# Fitting a nanobody to a BspA-like surface antigen

How does a binder grip a surface that offers few polar side chains? This site on the BspA-like surface antigen from Brachyspira is made largely of leucine, isoleucine, proline and phenylalanine, spread over loops, a short helix and a strand. A partner has to match these oily shapes while accommodating the polar backbone between them.

Target sequence: MEGISALTTVLLPPIQQITAGFFKDCTSLVNVKIPSSIIKINDNSFENCTSLKNIEYLGTSPNALTASPFTSVSPTDLYLPNAASNPNDNRWDNFLGVSWTSIHYGNSITY

Starting nanobody (VHH): QVQLQESGGGLVQAGGSLRLSCAASGNKSSTYLLGWYRQAPGKEREFVAAILVSGNTLYADSVKGRFTISRDNAKNTVYLQMNSLKPEDTAVYYCASFSRLYWGQGTQVTVSS

Predicted structure:
């Protein structure tokens, strides 16, 4: 299937799992919003999403989703609209297997 | 923005089939991930199915094997083929864009026993 180079923002459907390769080659995908219902994202779901930058997670606990779906891509910004900064708890720092450049507590991605 | 128009709802007996259509208009990023929610009276809106412009699909567990989502990119139209319908499938079905979280006005599906 031809890549979807025009796709810039996706709210993932509120299912429990995202299948392997669902977004493969979405080279224009920049923003992904992850609902709290998702408990698994396959490692290659975002293969070759070379523009991926911003991830928003709607859940409140970093332990609710332990996937590492970004092994082939390097997002930099994590948005946590429903979580607050806690200097005694660093578990968000590597959420989803990423060393985040910026974590935006209490904020959503804006377009 | 995106415009979504649903059609194809109606009354059907249990075990029957219906095919819903959703005509979409808008820029490519607004129509790249389309799908369906449904809402029964007194219940929260429930995800049904989604389809990426590539053709890749996702389904809620409650409809897997019975419902099929498809799209015709030339017409910018998404279809939901609903087979083996049950009374619990009775709901208003909303076409949705998952790129900007817009949905249409909905089409009623009623499954009688």
């Amino acid at each position: 299937m031809e890549g979807i180079s025009a796709l810039t923002t996706v709210l993932l459907p509120p299912i429990q799992q995202i299948t392997a390769g669902f977004f493969k080659d979405c080279t224009s995908l920049v923003n992904v919003k992850i609902p709290s219902s998702i408990i698994k994202i396959n490692d290659n779901s975002f293969e070759n999403c070379t523009s991926l930058k911003n991830i928003e997670y709607l859940g409140t606990s970093p332990n609710a989703l332990t996937a590492s779906p970004f092994t082939s891509v390097s997002p930099t910004d994590l948005y946590l609209p429903n979580a607050a900064s806690n200097p005694n708890d660093n578990r968000w720092d590597n959420f989803l297997g990423v060393s985040w450049t910026s974590i935006h507590y209490g904020n959503s991605i804006t377009y | 923005q995106v415009q979504l128009q649903e059609s194809g709802g109606g009354l059907v007996q249990a075990g029957g089939s219906l095919r819903l259509s959703c005509a979409a208009s808008g820029n490519k990023s607004s129509t790249y991930l389309l799908g369906w929610y449904r809402q029964a009276p007194g219940k929260e809106r429930e995800f049904v199915a989604a389809i990426l412009v590539s053709g890749n699909t996702l389904y809620a567990d409650s409809v897997k094997g019975r419902f099929t989502i498809s799209r015709d990119n030339a017409k910018n139209t998404v279809y939901l083929q609903m087979n083996s319908l049950k009374p619990e499938d009775t709901a208003v079905y909303y076409c949705a864009s998952f790129s900007r979280l817009y949905w249409g006005q909905g089409t009623q599906v009623t499954v009688s026993s």

All structures and binding outcomes here are computational estimates, and none has been measured. Residues are numbered sequentially along each chain, without an antibody numbering scheme. Each variant carries a single replacement and is compared with its parent, the best design up to that point.

## N56I in CDR2

Does N56I reduce the binder's affinity for the target?

Result: Yes, predicted affinity drops sharply. In the parent, N56 lies against target F22 and hydrogen-bonds to its backbone. With isoleucine, no reliable bound arrangement emerges. Its side chain cannot form hydrogen bonds, which suggests that this position needs a polar group despite its oily neighbor.

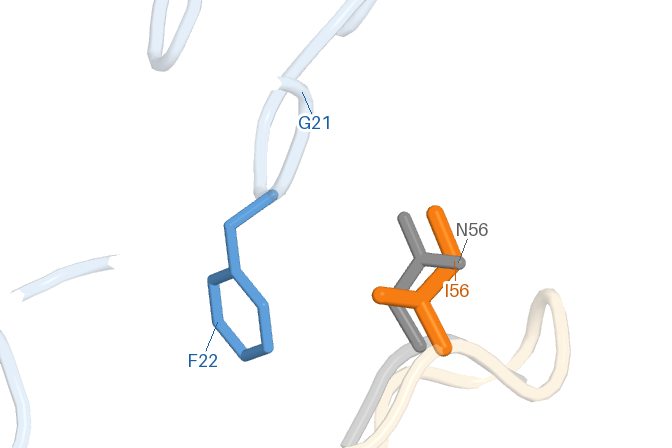
N56I beside target G21 and F22, with the old side chain in gray, the new one in orange and target residues in blue. Each close-up shows one of several predicted models, with close polar atoms joined by dashes; the text follows the consensus of the predictions, so the two can differ.

## R100K in CDR3

Is R100K likely to be harmful to binding?

Result: Yes, it is predicted to be harmful. R100 rests on target Y111, whereas lysine finds no lasting partner, although binder Y32 picks up target G3. Both side chains are positive, so arginine's advantage may be its flat guanidinium group, which suits an aromatic ring.

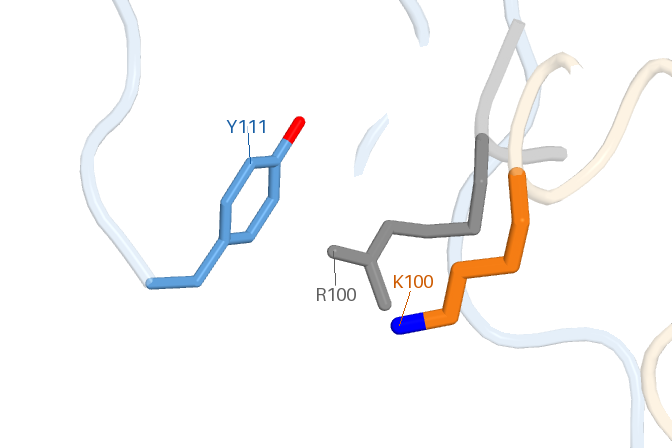
R100K shown with target Y111.

## G55D in CDR2

I need a binder at least as good as the parent. Does the G55D variant clear that bar?

Result: No, it is predicted to fall far short. G55 has no persistent contact with the target, yet aspartate leaves the docking uncertain. Lost contacts cannot explain this. Glycine may permit a backbone turn that other residues strain.

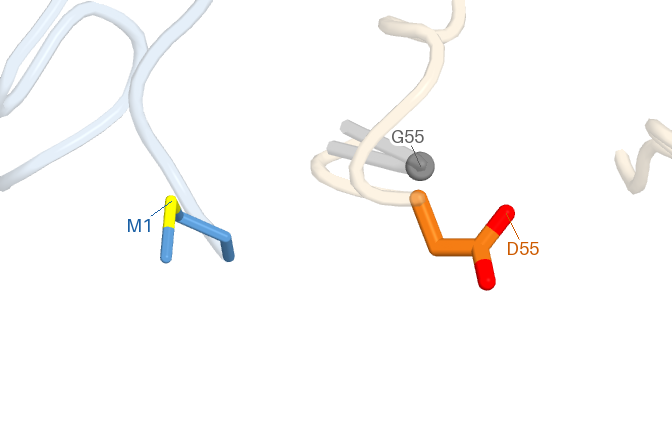
G55D shown with target M1.

## S99T in CDR3

What is the best estimate: does S99T strengthen, weaken or preserve binding?

Result: It weakens binding, by this prediction. S99 grazes target L7, T9 and Y111, while threonine grazes only L7 and T9. Elsewhere, binder Y32 and V53 gain target G3, and binder L58 gains target T19. The contacts give no clear cause, though the extra methyl group may be awkward to fit.

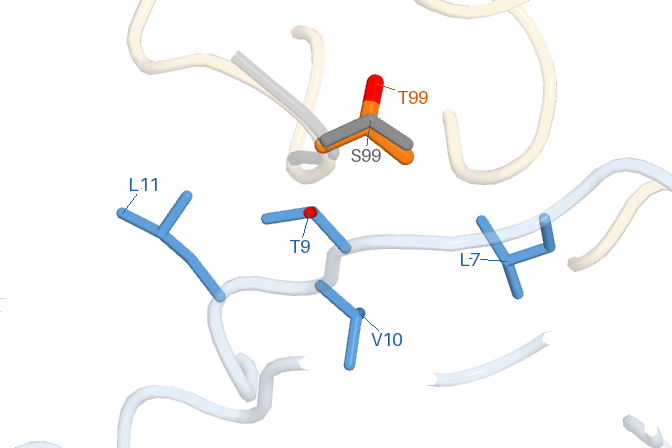
S99T near target L7, T9, V10 and L11.

## F98W in CDR3

Does F98W strengthen binding to the target?

Result: No, predicted binding gets much weaker. F98 leans on target P13, and its backbone hydrogen-bonds to the backbone of target L11. The tryptophan variant cannot be placed on the target with confidence. Its larger ring system may not fit while the two backbones stay paired.

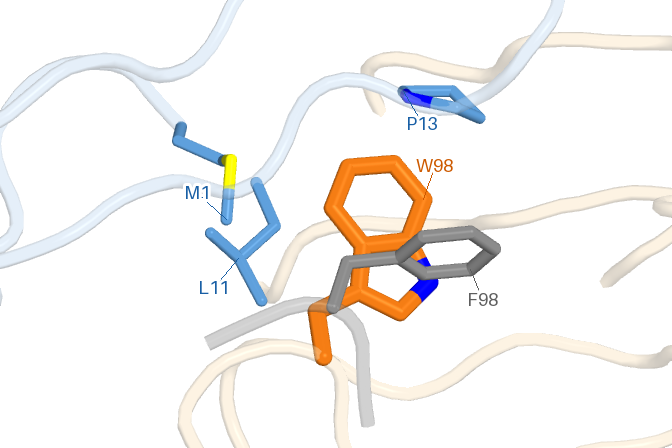
F98W with target M1, L11 and P13.

## L52K in CDR2

Would swapping the parent for the L52K variant improve our hit?

Result: No, it is a predicted setback. L52 nestles among target I4, F22 and F23. Lysine keeps only F22 and hydrogen-bonds to its backbone, while binder N56 loses its own bond there. The variant thus trades one hydrogen bond for another and gives up nonpolar contact, a likely reason for the decline.

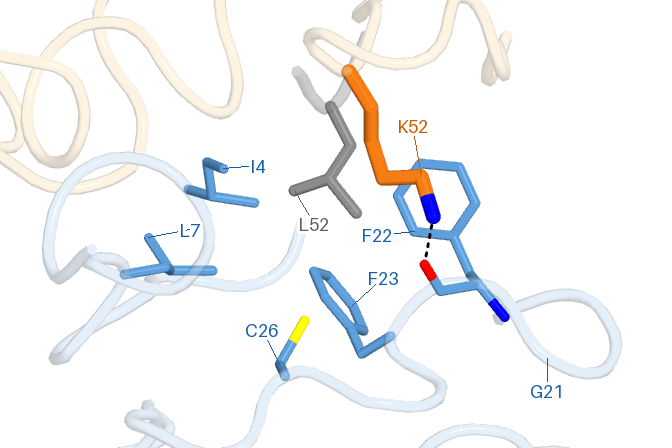
L52K among target residues including I4, F22 and F23.

## F98L in CDR3

Does F98L reduce affinity for the target?

Result: Yes, computed affinity falls steeply. No dependable complex is modelled, so neither F98's contact with target P13 nor its backbone bond to target L11 can be assumed to survive. With larger tryptophan and smaller leucine both faring badly, the position seems to need phenylalanine's particular size and flat shape.

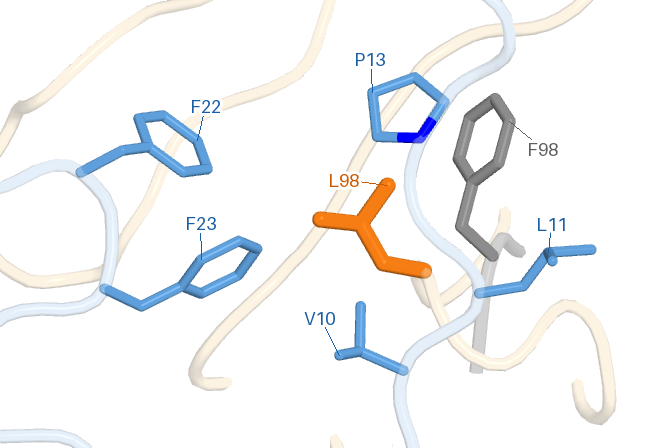
F98L with target V10, L11, P13, F22 and F23.

## G55W in CDR2

Is G55W likely to harm binding?

Result: Yes, the predicted harm is large. Tryptophan, like the glycine it replaces, makes no sustained contact with the target. Two very different side chains have now proved costly here, which supports the idea that glycine matters for the loop's shape.

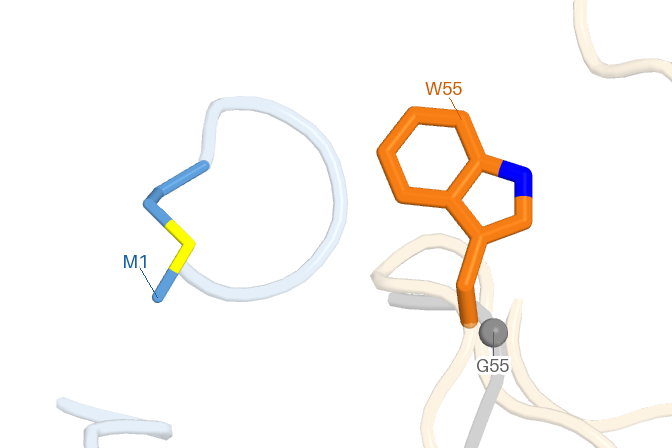
G55W shown with target M1.

## L101Q in CDR3

Does the L101Q variant bind at least as well as the parent?

Result: No, it falls short in the prediction. L101 touches target L11, and polar glutamine lets that contact go. Binder F98 also loses its backbone bond to L11, while binder Y32 gains target G3 and binder L58 gains target I18. Leucine may help hold CDR3 in position for that bond.

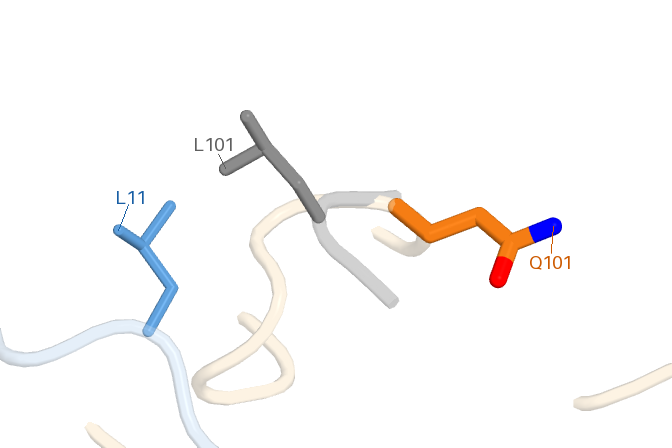
L101Q beside target L11.

## L33F in CDR1

Is L33F expected to strengthen, weaken or preserve binding?

Result: It strengthens binding, by this estimate. L33 reaches only target F22, whereas phenylalanine meets target V10, P13, F22 and F23. The broader ring appears to fill a nonpolar space that leucine leaves partly empty. L33F is carried forward, and this variant becomes the parent.

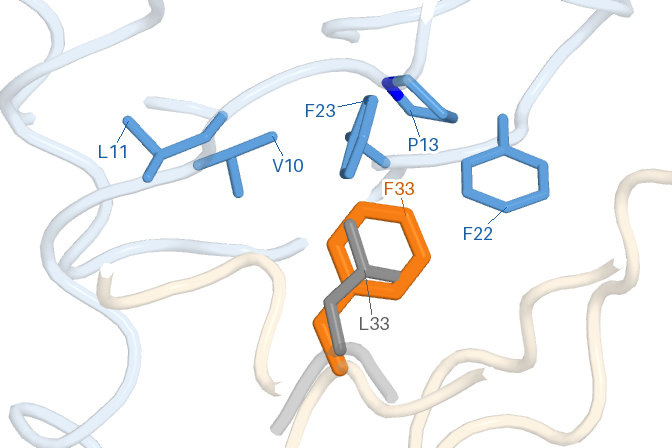
L33F among target V10, L11, P13, F22 and F23.

## L58W in CDR2

Does L58W make binding stronger?

Result: No, modelled binding gets far weaker. L58 sits against target P13, I15 and F22. Tryptophan keeps these and adds target I18 and F23, but binder F33 loses its hold on F22. The bulky ring may disturb a neighboring fit that is worth more than the added contacts.

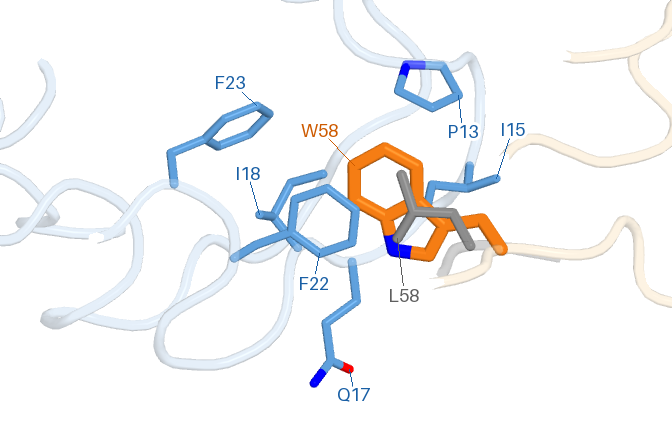
L58W with target P13, I15, Q17, I18, F22 and F23.

## L58R in CDR2

Would the L58R variant be an improvement on the parent?

Result: No, it is a major predicted setback. Arginine keeps target F22, leaves P13 and I15, and hydrogen-bonds to the backbone of target G21, F22 and K24. The binder shifts: its Y37, E44 and F47 gain target P13, Q16 and F22, respectively, but its Y32 loses target L7 and its F33 loses target V10 and P13. As with tryptophan, a bigger side chain at 58 seems to come at F33's expense.

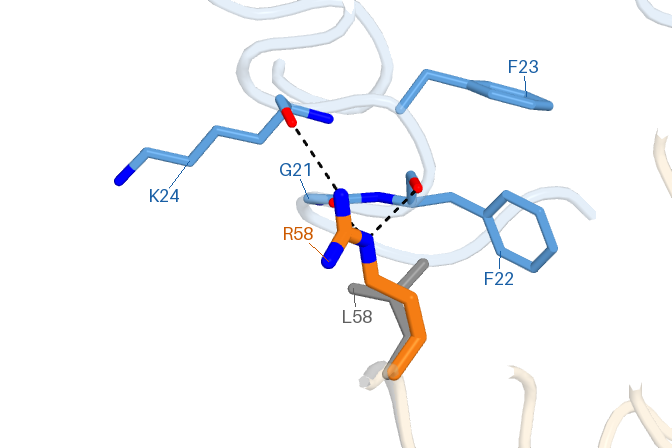
L58R near target G21, F22, F23 and K24, with the old binder laid onto the new pose.

## Y59N in CDR2

Does Y59N lower affinity for the target?

Result: No, predicted affinity seems steady. Y59 only brushes target I15, and asparagine has no regular partner, so the ring probably contributes little. Binder L101 also loses target L11, suggesting that this contact alone is not essential. The parent keeps Y59.

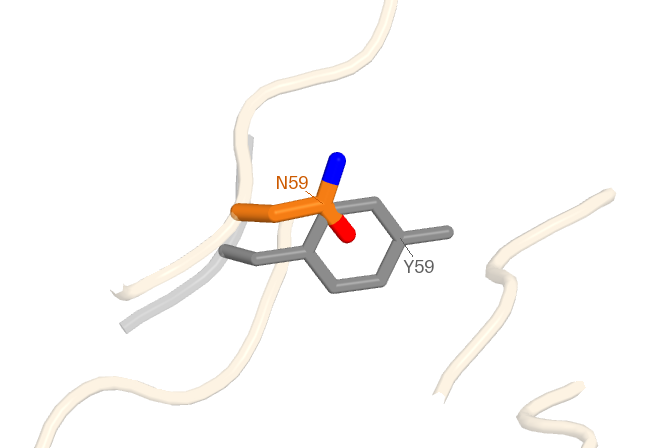
Y59N, with no target residue close enough to be drawn.

## F33Y in CDR1

Is F33Y likely to be harmful to binding?

Result: Yes, it is predicted to be very harmful. Tyrosine retains phenylalanine's contacts with target V10, F22 and F23, loses target P13, and hydrogen-bonds to the backbone of target L11. Burying a hydroxyl group costs it its bonds to water and may nudge the ring aside, which the new bond apparently does not repay.

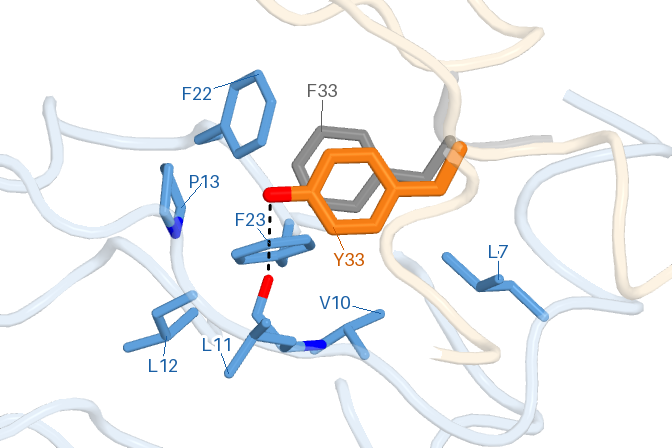
F33Y among target residues including V10, L11, P13, F22 and F23.

## F33S in CDR1

I need to match or beat the parent. Does the F33S variant manage that?

Result: No, it misses by a wide predicted margin. F33 spans target V10, P13, F22 and F23, but with serine the model gives no trustworthy binding position. A small polar side chain presumably cannot cover this oily patch.

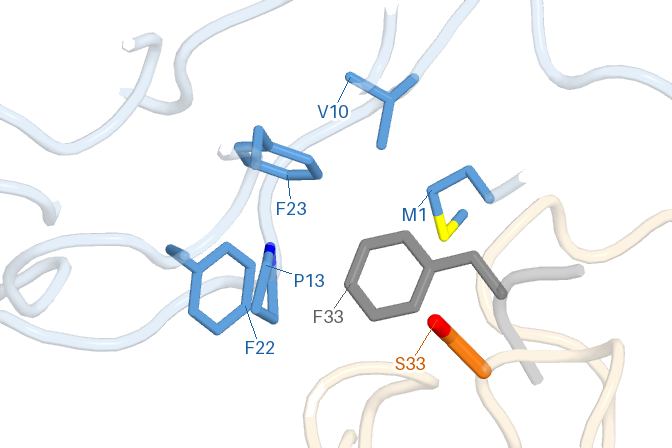
F33S with target M1, V10, P13, F22 and F23.

## F33G in CDR1

What is the best estimate of how F33G affects binding?

Result: It greatly weakens binding, by this estimate. Glycine removes the ring that meets target V10, P13, F22 and F23, and the docking again becomes doubtful. Together, the variants at 33 point to a need for nonpolar bulk, best supplied by phenylalanine among the residues tried.

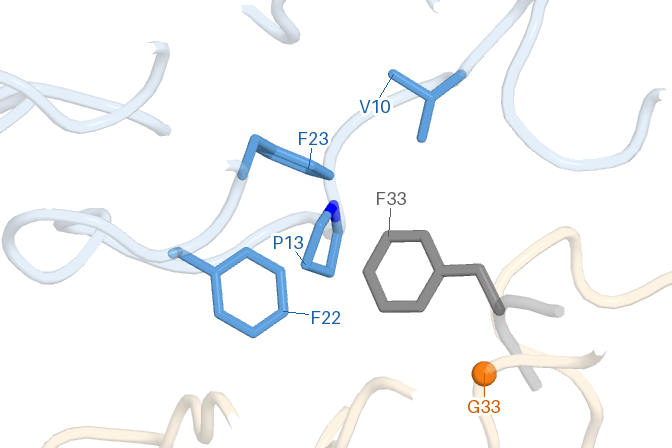
F33G with target V10, P13, F22 and F23.

## S99A in CDR3

Does S99A strengthen binding to the target?

Result: No, predicted binding stays about the same. In the current parent, S99 lightly touches target L7, T9 and L11, and alanine still skims L7 and T9. The hydroxyl therefore looks dispensable, and the earlier cost of threonine more plausibly reflects its branched shape. The parent keeps S99.

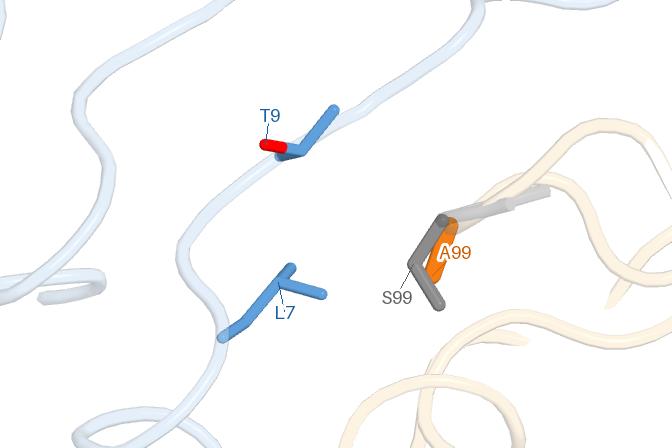
S99A beside target L7 and T9.

## Y32A in CDR1

Would swapping the parent for the Y32A variant improve our hit?

Result: Yes, it is a predicted improvement. Y32 lies against target A6 and L7, and alanine keeps only L7. However, binder S29 gains hydrogen bonds to the backbone of target A6 and to target T8. Removing the ring may let this stretch of CDR1 settle closer to the target. Y32A is carried forward.

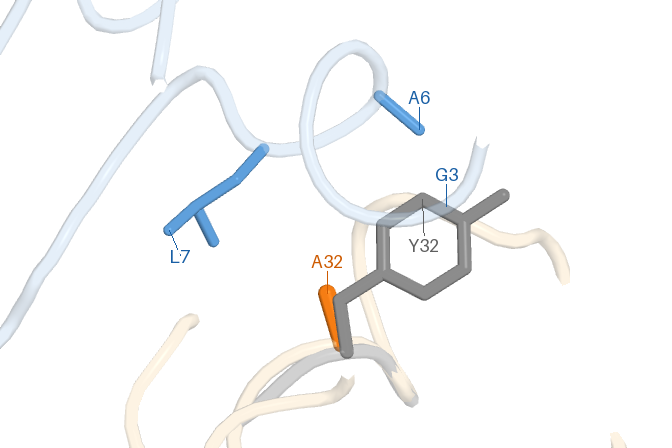
Y32A near target G3, A6 and L7.

## The design with L33F and Y32A

The best design overall combines L33F and Y32A. Its predicted binding is far better than that of the starting nanobody, and its interface is modelled with confidence.

Final sequence: QVQLQESGGGLVQAGGSLRLSCAASGNKSSTAFLGWYRQAPGKEREFVAAILVSGNTLYADSVKGRFTISRDNAKNTVYLQMNSLKPEDTAVYYCASFSRLYWGQGTQVTVSS

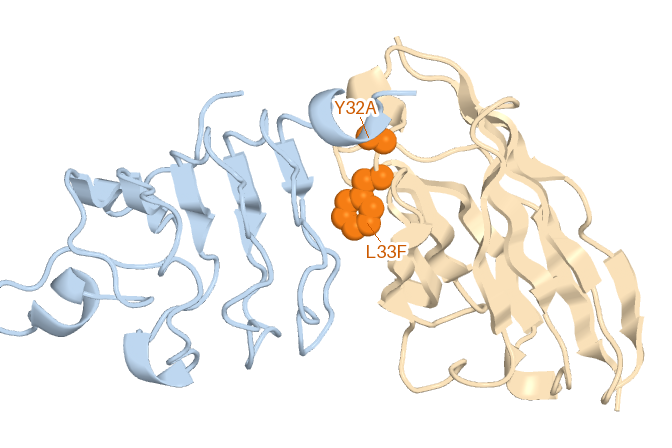
The whole final complex, with the target in pale blue, the binder in pale orange and the side chains changed by L33F and Y32A as orange spheres.

## What does this target want from a binder?

The predictions favor a closely fitted nonpolar core around target P13, F22 and F23. Phenylalanine suits binder positions 33 and 98, with leucine at 52 and 58. Binder F47 covers target P13, P14 and I15, and binder V53 meets target G3 and I4, though neither position is varied here.

They also favor a few well-placed hydrogen bonds: binder N56 to the backbone of target F22, the F98 backbone to that of target L11, and binder S29 to target A6 and T8. Alanine is preferred to tyrosine at 32, apparently making room for those S29 bonds.

Around this core, the predictions support keeping glycine at 55 and a small side chain at 99, while 59 tolerates asparagine. R100 and L101 outperform the replacements tried, although neither is among the final design's main contacts.

The changes to avoid, on these estimates, are polar or charged groups at 33, 52 and 58, tryptophan at 58 or 98, smaller side chains at 33 or 98, and loss of the amide at 56. Extra contacts or hydrogen bonds bring no predicted gain in the variants where they displace an existing fit.